How does an antibody cover a surface where glutamates and lysines lie beside tryptophan, proline and isoleucine? Nonpolar side chains benefit from burial, while charged ones give up water at a cost. That is the problem posed by this site on a glutaredoxin from Rhabditida.

Target sequence: MFMKGTQQEPMCGFSRNVKLILDFHNVKFKDYNVLEDAELREGIKVYSEWPTIPQVYVKSEFVGGCDILVEMHKEGEISDFFDSKGIPNKYGKKD

Starting antibody Fv: VH: QVQLQESGPGLVKPSQTLSLTCTVSAYSITSPGSLNWIRQHPGKGLEWIGYILNTGRTLYNPSLKSRVTISRDTSKNQFSLKLSSVTAADTAVYYCARLSGGPNYDSWGQGTTLTVSS VL: DIQMTQSPSSLSASVGDRVTITCRASQNIDDNLAWYQQKPGKVPKPLIYSASSLQSGVPSRFSGSGSGTDFTLTISSLQPEDVATYFCHQPIANPYTFGAGTKLELK

Predicted structure:
């Protein structure tokens, strides 16, 4: 996840909300703090053609930002989505 | 130069379904970026309706979600808006637009006017 | 929903005047604020993104400032071609919302 701050110390409410969704589902993720690197912050927006931070990628594919992850959470889609990508999660399919 | 062009009926009766199509050229709709529908009511501001991503994932304005479907036809490089159960309140100019990584709608269609009238 | 409140709703100013338009978000949106210009009969045109970044091709007399909830668009020296309606916009939270607009006229 490209975010403002780190998962231990989110620096904006939008990054914090996505972190909280992923933590609720016990999804492990790497965080990249865009506040430490202005070229990364602007470059990731151009790369994804997505104008905002945070940005979530699964297996190098852009999934969405805060708005998408919040909507997926509200619709109960998170567990099925990460299962479909083979990503361990709390409510996902077991062995 | 990305170009977008709306097409649709112009006049729709109350309770019918509005169907609009945006034809996109010089840009593949499977490429990154969100493809948006935005409307502007007479003498009023802009209202965002929703978008479709290059993956096919959609997001809708909650105020319209129960009546809105945005879909795409990648073979025709088109995306479409369906708005069901229209009323006079849906009379507006409808735009399709691409939102890019520079948090701006850098490409807009010229707009198509929808009038809902009995 | 994040409401975007613009003020003033309209204003008149003379060529050469410094013009200031404000936008207030009902919730913290950090720097996720864009400004658009719309001339009569035309589609909206982007001016400012990320609160303060000038869109390519936009004259340097336009500037944006602010973060969090309070944002300002400034035209340092009004030109006749700047007569338009100006909208602020947040593309961070569903629903994406616009301000009601500020209509700028020449005196």

All structures and binding outcomes here are computed by a model, not measured. Numbering runs sequentially along each chain. Binder residues are marked VH or VL, and unmarked residues belong to the target. Each step mutates the current lead, initially the starting design.

## Step 1: VH 101, VH 103 and VL 31

Are VH G101K, VH P103R and VL D31Q together expected to increase affinity? No, a decrease is expected. In CDR-H3, VH K101 keeps the backbone hydrogen bond to E49, and VH R103 only grazes V46 and P51. In CDR-L1, the neutral glutamine gives up the aspartate's salt bridges with K4 and R41. That is a plausible cost, though these mutations cannot be judged separately.

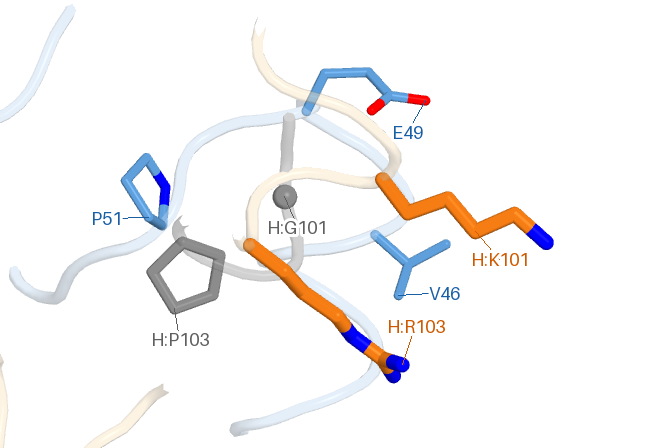
VH G101K and VH P103R near V46, E49 and P51, with the old binder laid onto the new pose, old side chains gray, new ones orange and target residues blue. Dashes in these pictures mark polar contacts in a single prediction; the description keeps to bonds found in a majority of the models.

## Step 2: VH 100

Where does VH S100Q land relative to the current lead? Below it, in the prediction. This CDR-H3 serine hardly reaches E49 and P51, whereas glutamine rests against E49 and hydrogen-bonds to it. The added contact does not explain the loss.

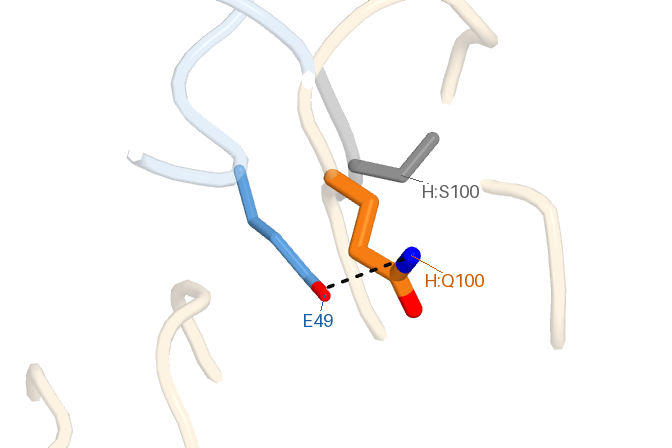
VH S100Q beside E49.

## Step 3: VH 102

Is VH G102S a gain or a loss for binding? A predicted gain, and it becomes the current lead. Neither residue holds a steady target contact. Serine is less flexible than glycine and may steady CDR-H3, but the contacts give no explanation.

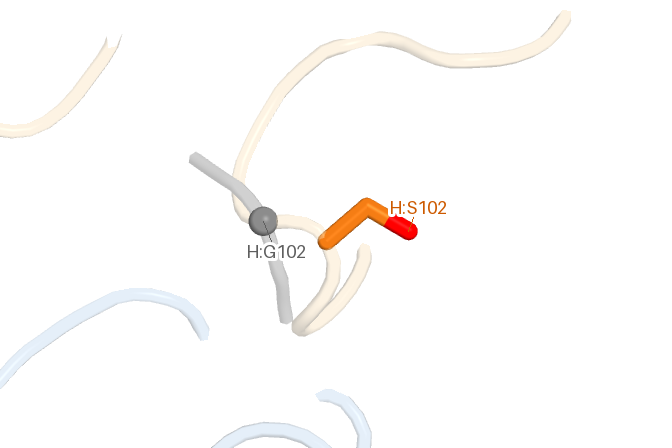
VH G102S, with no target residue close enough to be drawn.

## Step 4: VH 98

Should VH R98L raise affinity? No, a large decrease is expected. The arginine at the base of CDR-H3 forms a salt bridge with E49, which leucine cannot do. The model no longer places the binder reliably, suggesting that this charge pair helps anchor it.

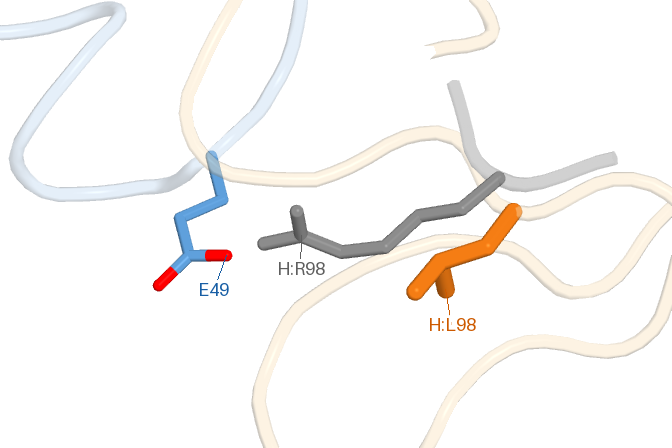
VH R98L near E49.

## Step 5: VH 101

How does VH G101F compare with the current lead? It is predicted to fall far below it. The glycine hydrogen-bonds to E49 through its backbone, and with phenylalanine the binding geometry becomes uncertain. The loop may accommodate a large side chain poorly here.

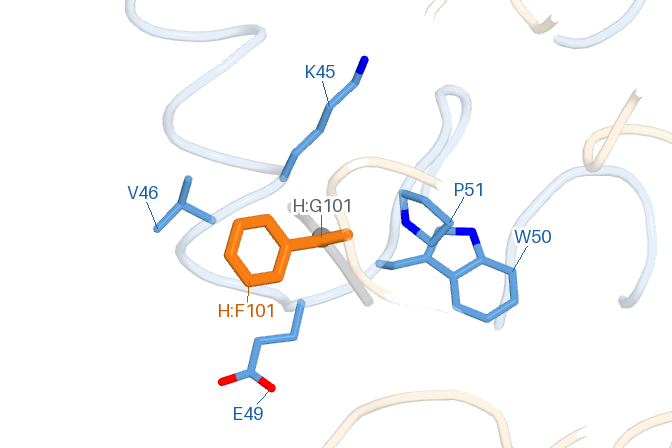
VH G101F amid K45, V46, E49, W50 and P51.

## Step 6: VH 106 and VL 32

Do VH D106Y and VL N32D amount to a gain or a loss? A computed gain, and both are carried forward. VH 106 has no steady target contact before or after. VL 32 stays at the fringe, lightly touching K4 and T52, where a negative charge may suit the lysine.

Meanwhile, VH S102 now hydrogen-bonds to E42 and leans on K45, and VH N104 replaces VH P103 against P51. CDR-H3 may be better seated, though neither mutation can take sole credit.

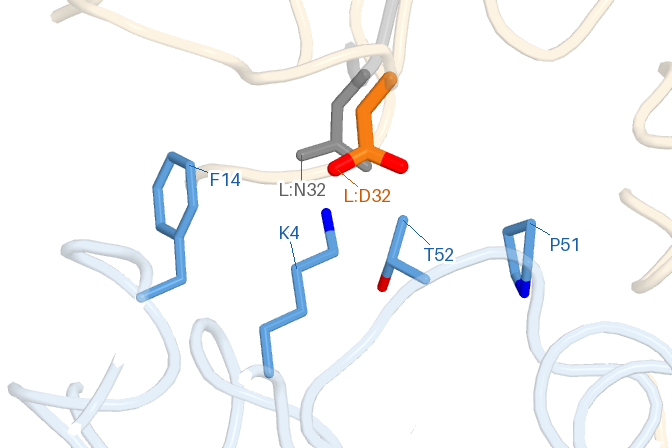
VL N32D near K4, F14, P51 and T52.

## Step 7: VH 33

Is VH G33A expected to strengthen binding? No, it is expected to weaken it. This CDR-H1 glycine skims S48 and E49, while alanine skims only E49, and VH S102 slips off K45. Even a methyl group may disturb the neighboring loops.

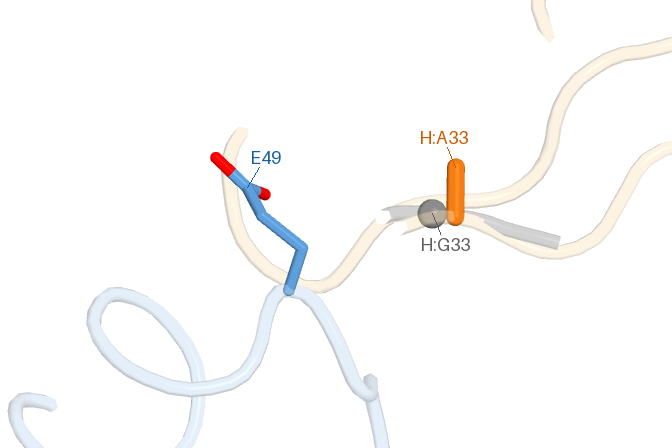
VH G33A beside E49.

## Step 8: VH 32, VL 50 and VL 92

Where does the variant with VH P32F, VL S50M and VL I92W land? Far below the current lead, by prediction. Originally VH P32 rests on E49, VL S50 brushes K45, and VL I92 in CDR-L3 fits against F14 and T52. With all three enlarged, no dependable complex emerges. Crowding is plausible, but its source is unresolved.

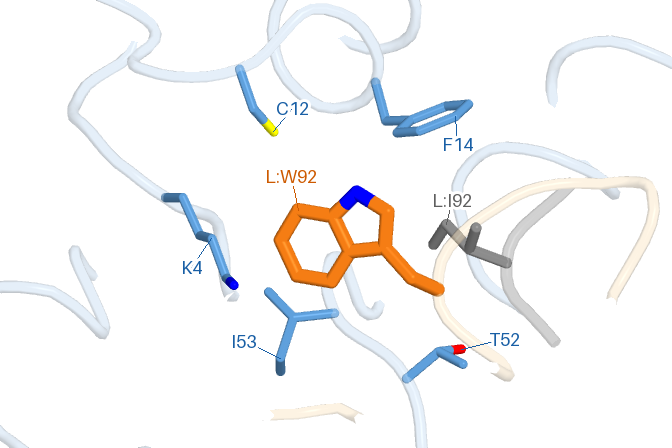
VL I92W among K4, C12, F14, T52 and I53.

## Step 9: VL 32 and VL 96

Do VL D32S and VL Y96F help or hurt binding? They are predicted to hurt it greatly. Phenylalanine in CDR-L3 lies against D67 but lacks the hydroxyl that hydrogen-bonded to it. VL S32 loses the faint contacts with K4 and P51, and VH S102 leaves K45. Covering a carboxylate while removing its partner is probably costly, although either mutation could contribute.

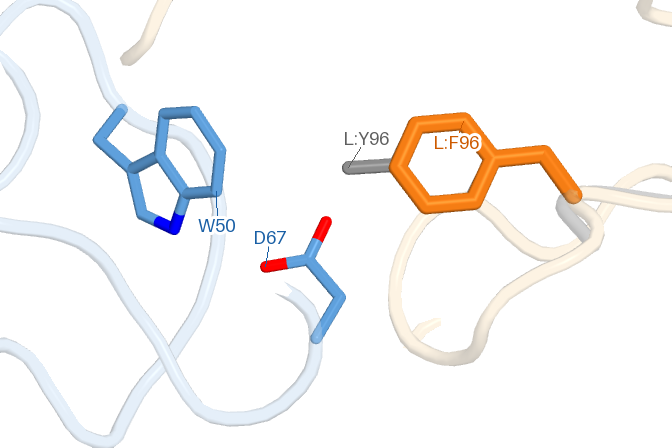
VL Y96F near W50 and D67.

## Step 10: VH 98, VL 51 and VL 53

Are VH R98K, VL A51T and VL S53K expected to increase affinity? Yes, an increase is expected, and all three join the current lead. VH K98 preserves the salt bridge with E49. In CDR-L2, VL 51 still has no steady contact, while VL K53 reaches E42 for a salt bridge that serine could not make. This new pair is a likely contributor, though it is not tested alone.

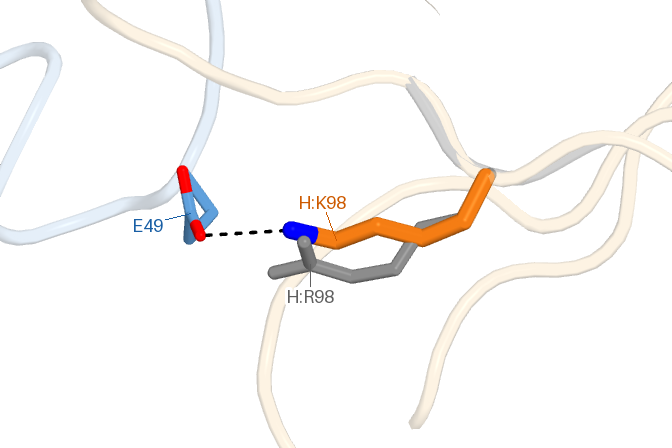
VH R98K beside E49.

## Step 11: VH 53, VH 57 and VL 91

Where do VH L53I, VH R57N and VL P91R leave the design? Far below the current lead in predicted binding. In CDR-H2, isoleucine keeps the leucine's contact with W50 but loses I68. Asparagine gives up both the arginine's packing against I68 and M72 and its salt bridge with E77. VL R91, like the proline, makes only glancing contact. The weakened CDR-H2 contacts probably account for much of the drop.

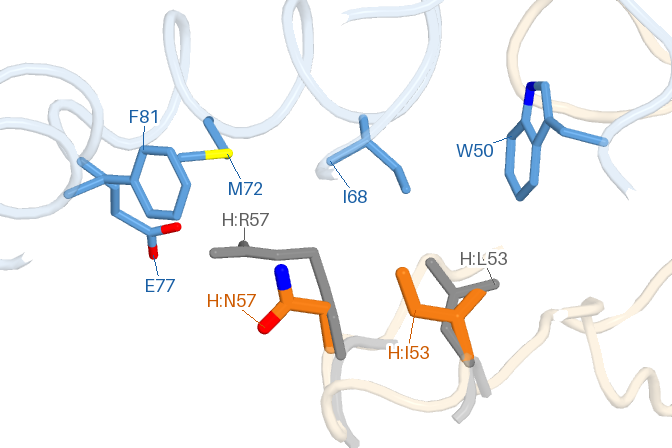
VH R57N and VH L53I near W50, I68, M72, E77 and F81.

## Step 12: VH 51

Is VH Y51E a gain or a loss? A modelled loss. The CDR-H2 tyrosine covers W50 and I68 and hydrogen-bonds to D67. Glutamate retains W50 but sets a negative charge beside D67, which likely repels it. VH L59 picks up contact with I68, apparently without making up the difference.

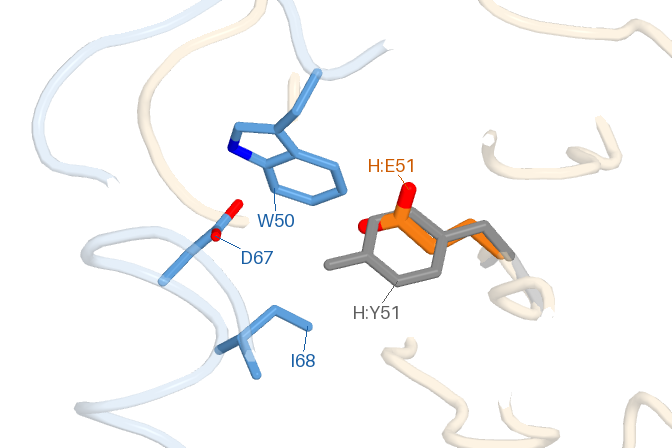
VH Y51E beside W50, D67 and I68.

## Step 13: VH 99, VH 100 and VL 94

Should VH L99H, VH S100Q and VL N94W improve affinity? No, a steep decrease is expected. Histidine stays against P51, glutamine remains peripheral, and tryptophan presses on D67 and E71, which asparagine only brushed. New salt bridges link VH R57 to E71 and VL D32 to K4, but VH L53 leaves W50 and VH S102 leaves K45. Shielding acids with a bulky ring may be unfavorable, though the cause is not isolated.

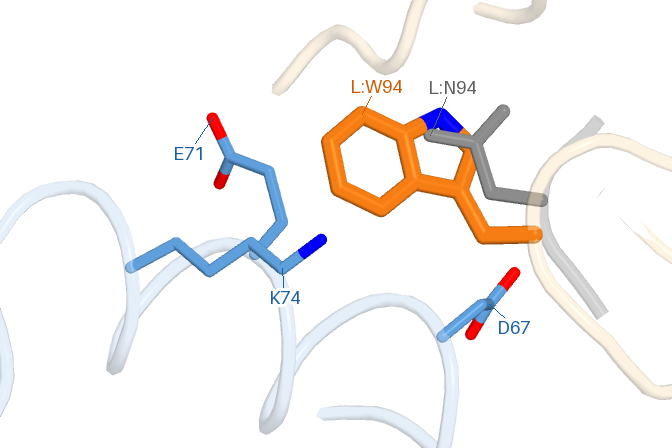
VL N94W near D67, E71 and K74.

## Step 14: VH 53

Where does VH L53A land against the current lead? Below it, as computed. Leucine lies against W50 and I68, whereas alanine holds steady contact with neither. This hydrophobic patch appears to need a longer side chain.

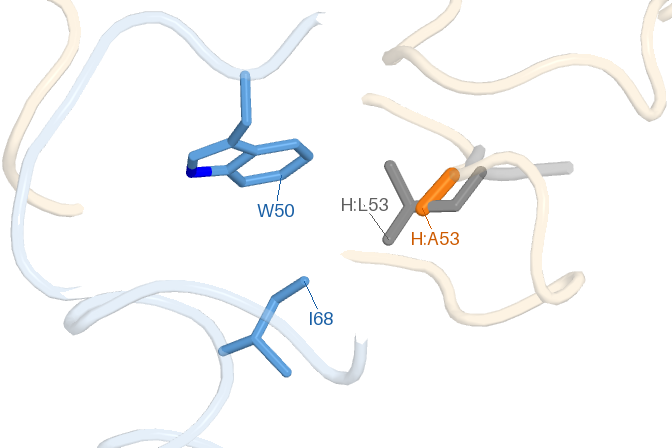
VH L53A near W50 and I68.

## Step 15: VH 98 and VH 100

Are VH K98L and VH S100L a gain or a loss together? A predicted loss. The salt bridge with E49 disappears, and VH L100 rests against that glutamate instead. VH S102 trades E42 and K45 for V46 and a backbone hydrogen bond to E49. As in step 4, nonpolar contact seems no substitute for a positive charge at VH 98.

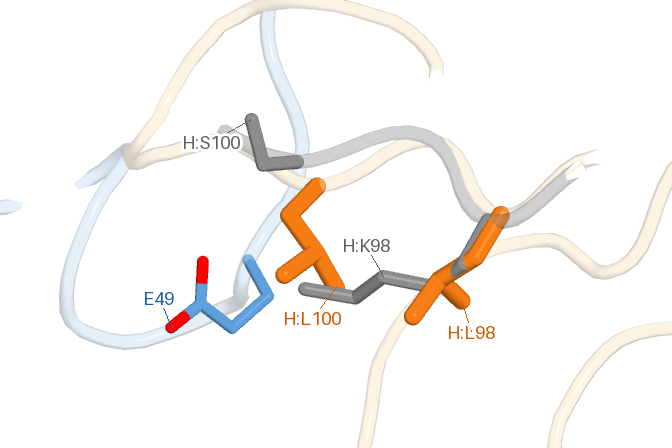
VH S100L and VH K98L around E49.

## Step 16: VH 98, VH 101 and VL 96

Are VH K98R, VH G101L and VL Y96K expected to increase affinity? No, a large decrease is expected. VH L101 keeps its backbone bond to E49 and adds contact with K45 and P51, while VL K96 swaps the tyrosine's hydrogen bond and packing for a salt bridge with D67. However, VH R98 scarcely reaches E49, VH S102 loses E42 and K45, and VH N104 loses P51. Bulk at VH 101 may displace the loop, though the other mutations could share the blame.

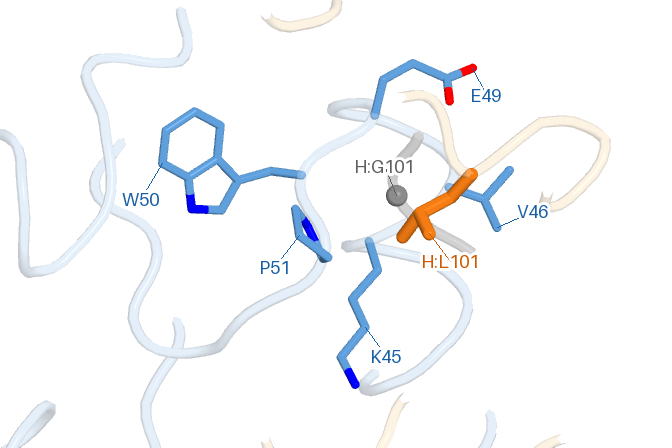
VH G101L amid K45, V46, E49, W50 and P51.

## Step 17: VH 102

Where does VH S102I land relative to the current lead? Far below it, in the model. Isoleucine lies against E42, K45 and V46 but cannot make serine's hydrogen bond to E42. A branched, nonpolar side chain probably suits these charged neighbors poorly.

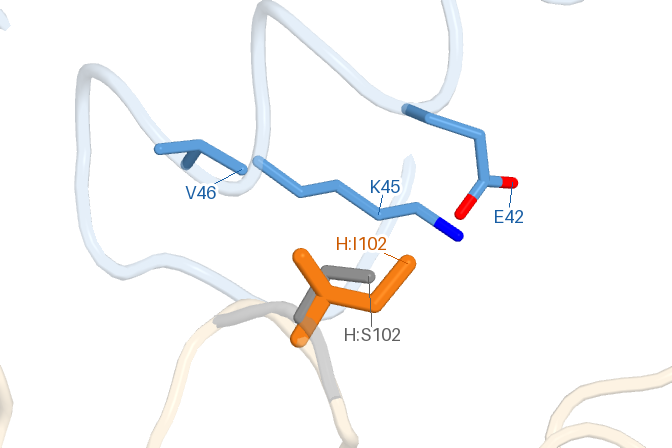
VH S102I against E42, K45 and V46.

## Step 18: VH 102

Is VH S102E a gain or a loss? Neither: the prediction is about even, and serine stays. Glutamate touches the same residues as isoleucine and replaces the hydrogen bond to E42 with a nearby like charge. Attraction to K45 might offset that. Polarity seems to matter more here than size.

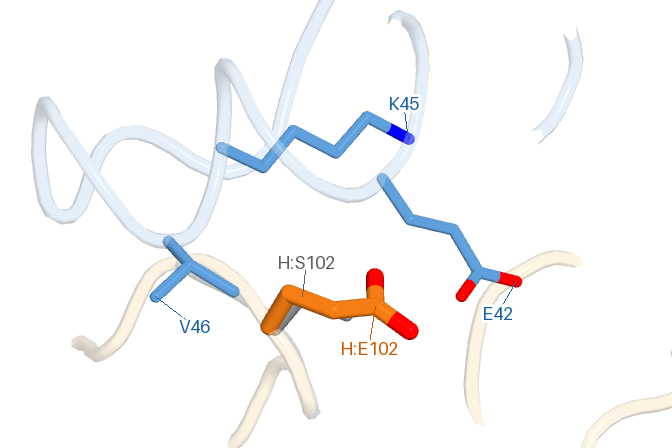
VH S102E against E42, K45 and V46.

## What does this target want from a binder?

The best design comes from step 10 and is predicted to bind far better than the start, with a confidently modelled interface. It carries VH R98K, VH G102S, VH D106Y, VL N32D, VL A51T and VL S53K.

Final sequence: VH: QVQLQESGPGLVKPSQTLSLTCTVSAYSITSPGSLNWIRQHPGKGLEWIGYILNTGRTLYNPSLKSRVTISRDTSKNQFSLKLSSVTAADTAVYYCAKLSGSPNYYSWGQGTTLTVSS VL: DIQMTQSPSSLSASVGDRVTITCRASQNIDDDLAWYQQKPGKVPKPLIYSTSKLQSGVPSRFSGSGSGTDFTLTISSLQPEDVATYFCHQPIANPYTFGAGTKLELK

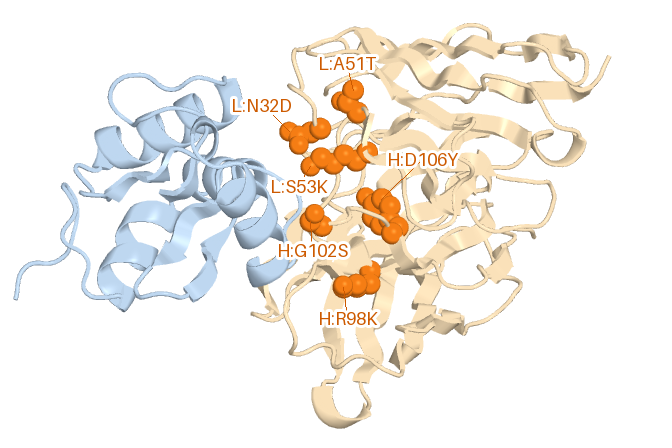
The final complex, with the target pale blue, the binder pale orange and side chains that differ from the start as orange spheres.

The predictions favor nonpolar cover for the hydrophobic residues: VH Y51 and VH L53 on W50 and I68, VH L99 on P51, and VL I92 on F14. They also favor tyrosines at VH 51 and VL 96, whose hydroxyls satisfy D67.

Around these contacts, they favor complementary charges. VH K98 meets E49, VL K53 meets E42, VH R57 meets E77, and framework VH K65 meets E71 and E75. VL D30 and VL D31 pair with K4, and the latter also with R41.

Glycine is preferred at VH 33 and VH 101, and a polar residue at VH 102. The predictions argue against an acid beside D67, a shortened VH 53, or a nonpolar residue at VH 98 or VH 102. Extra contacts alone do not ensure better predicted binding, particularly when they displace existing ones.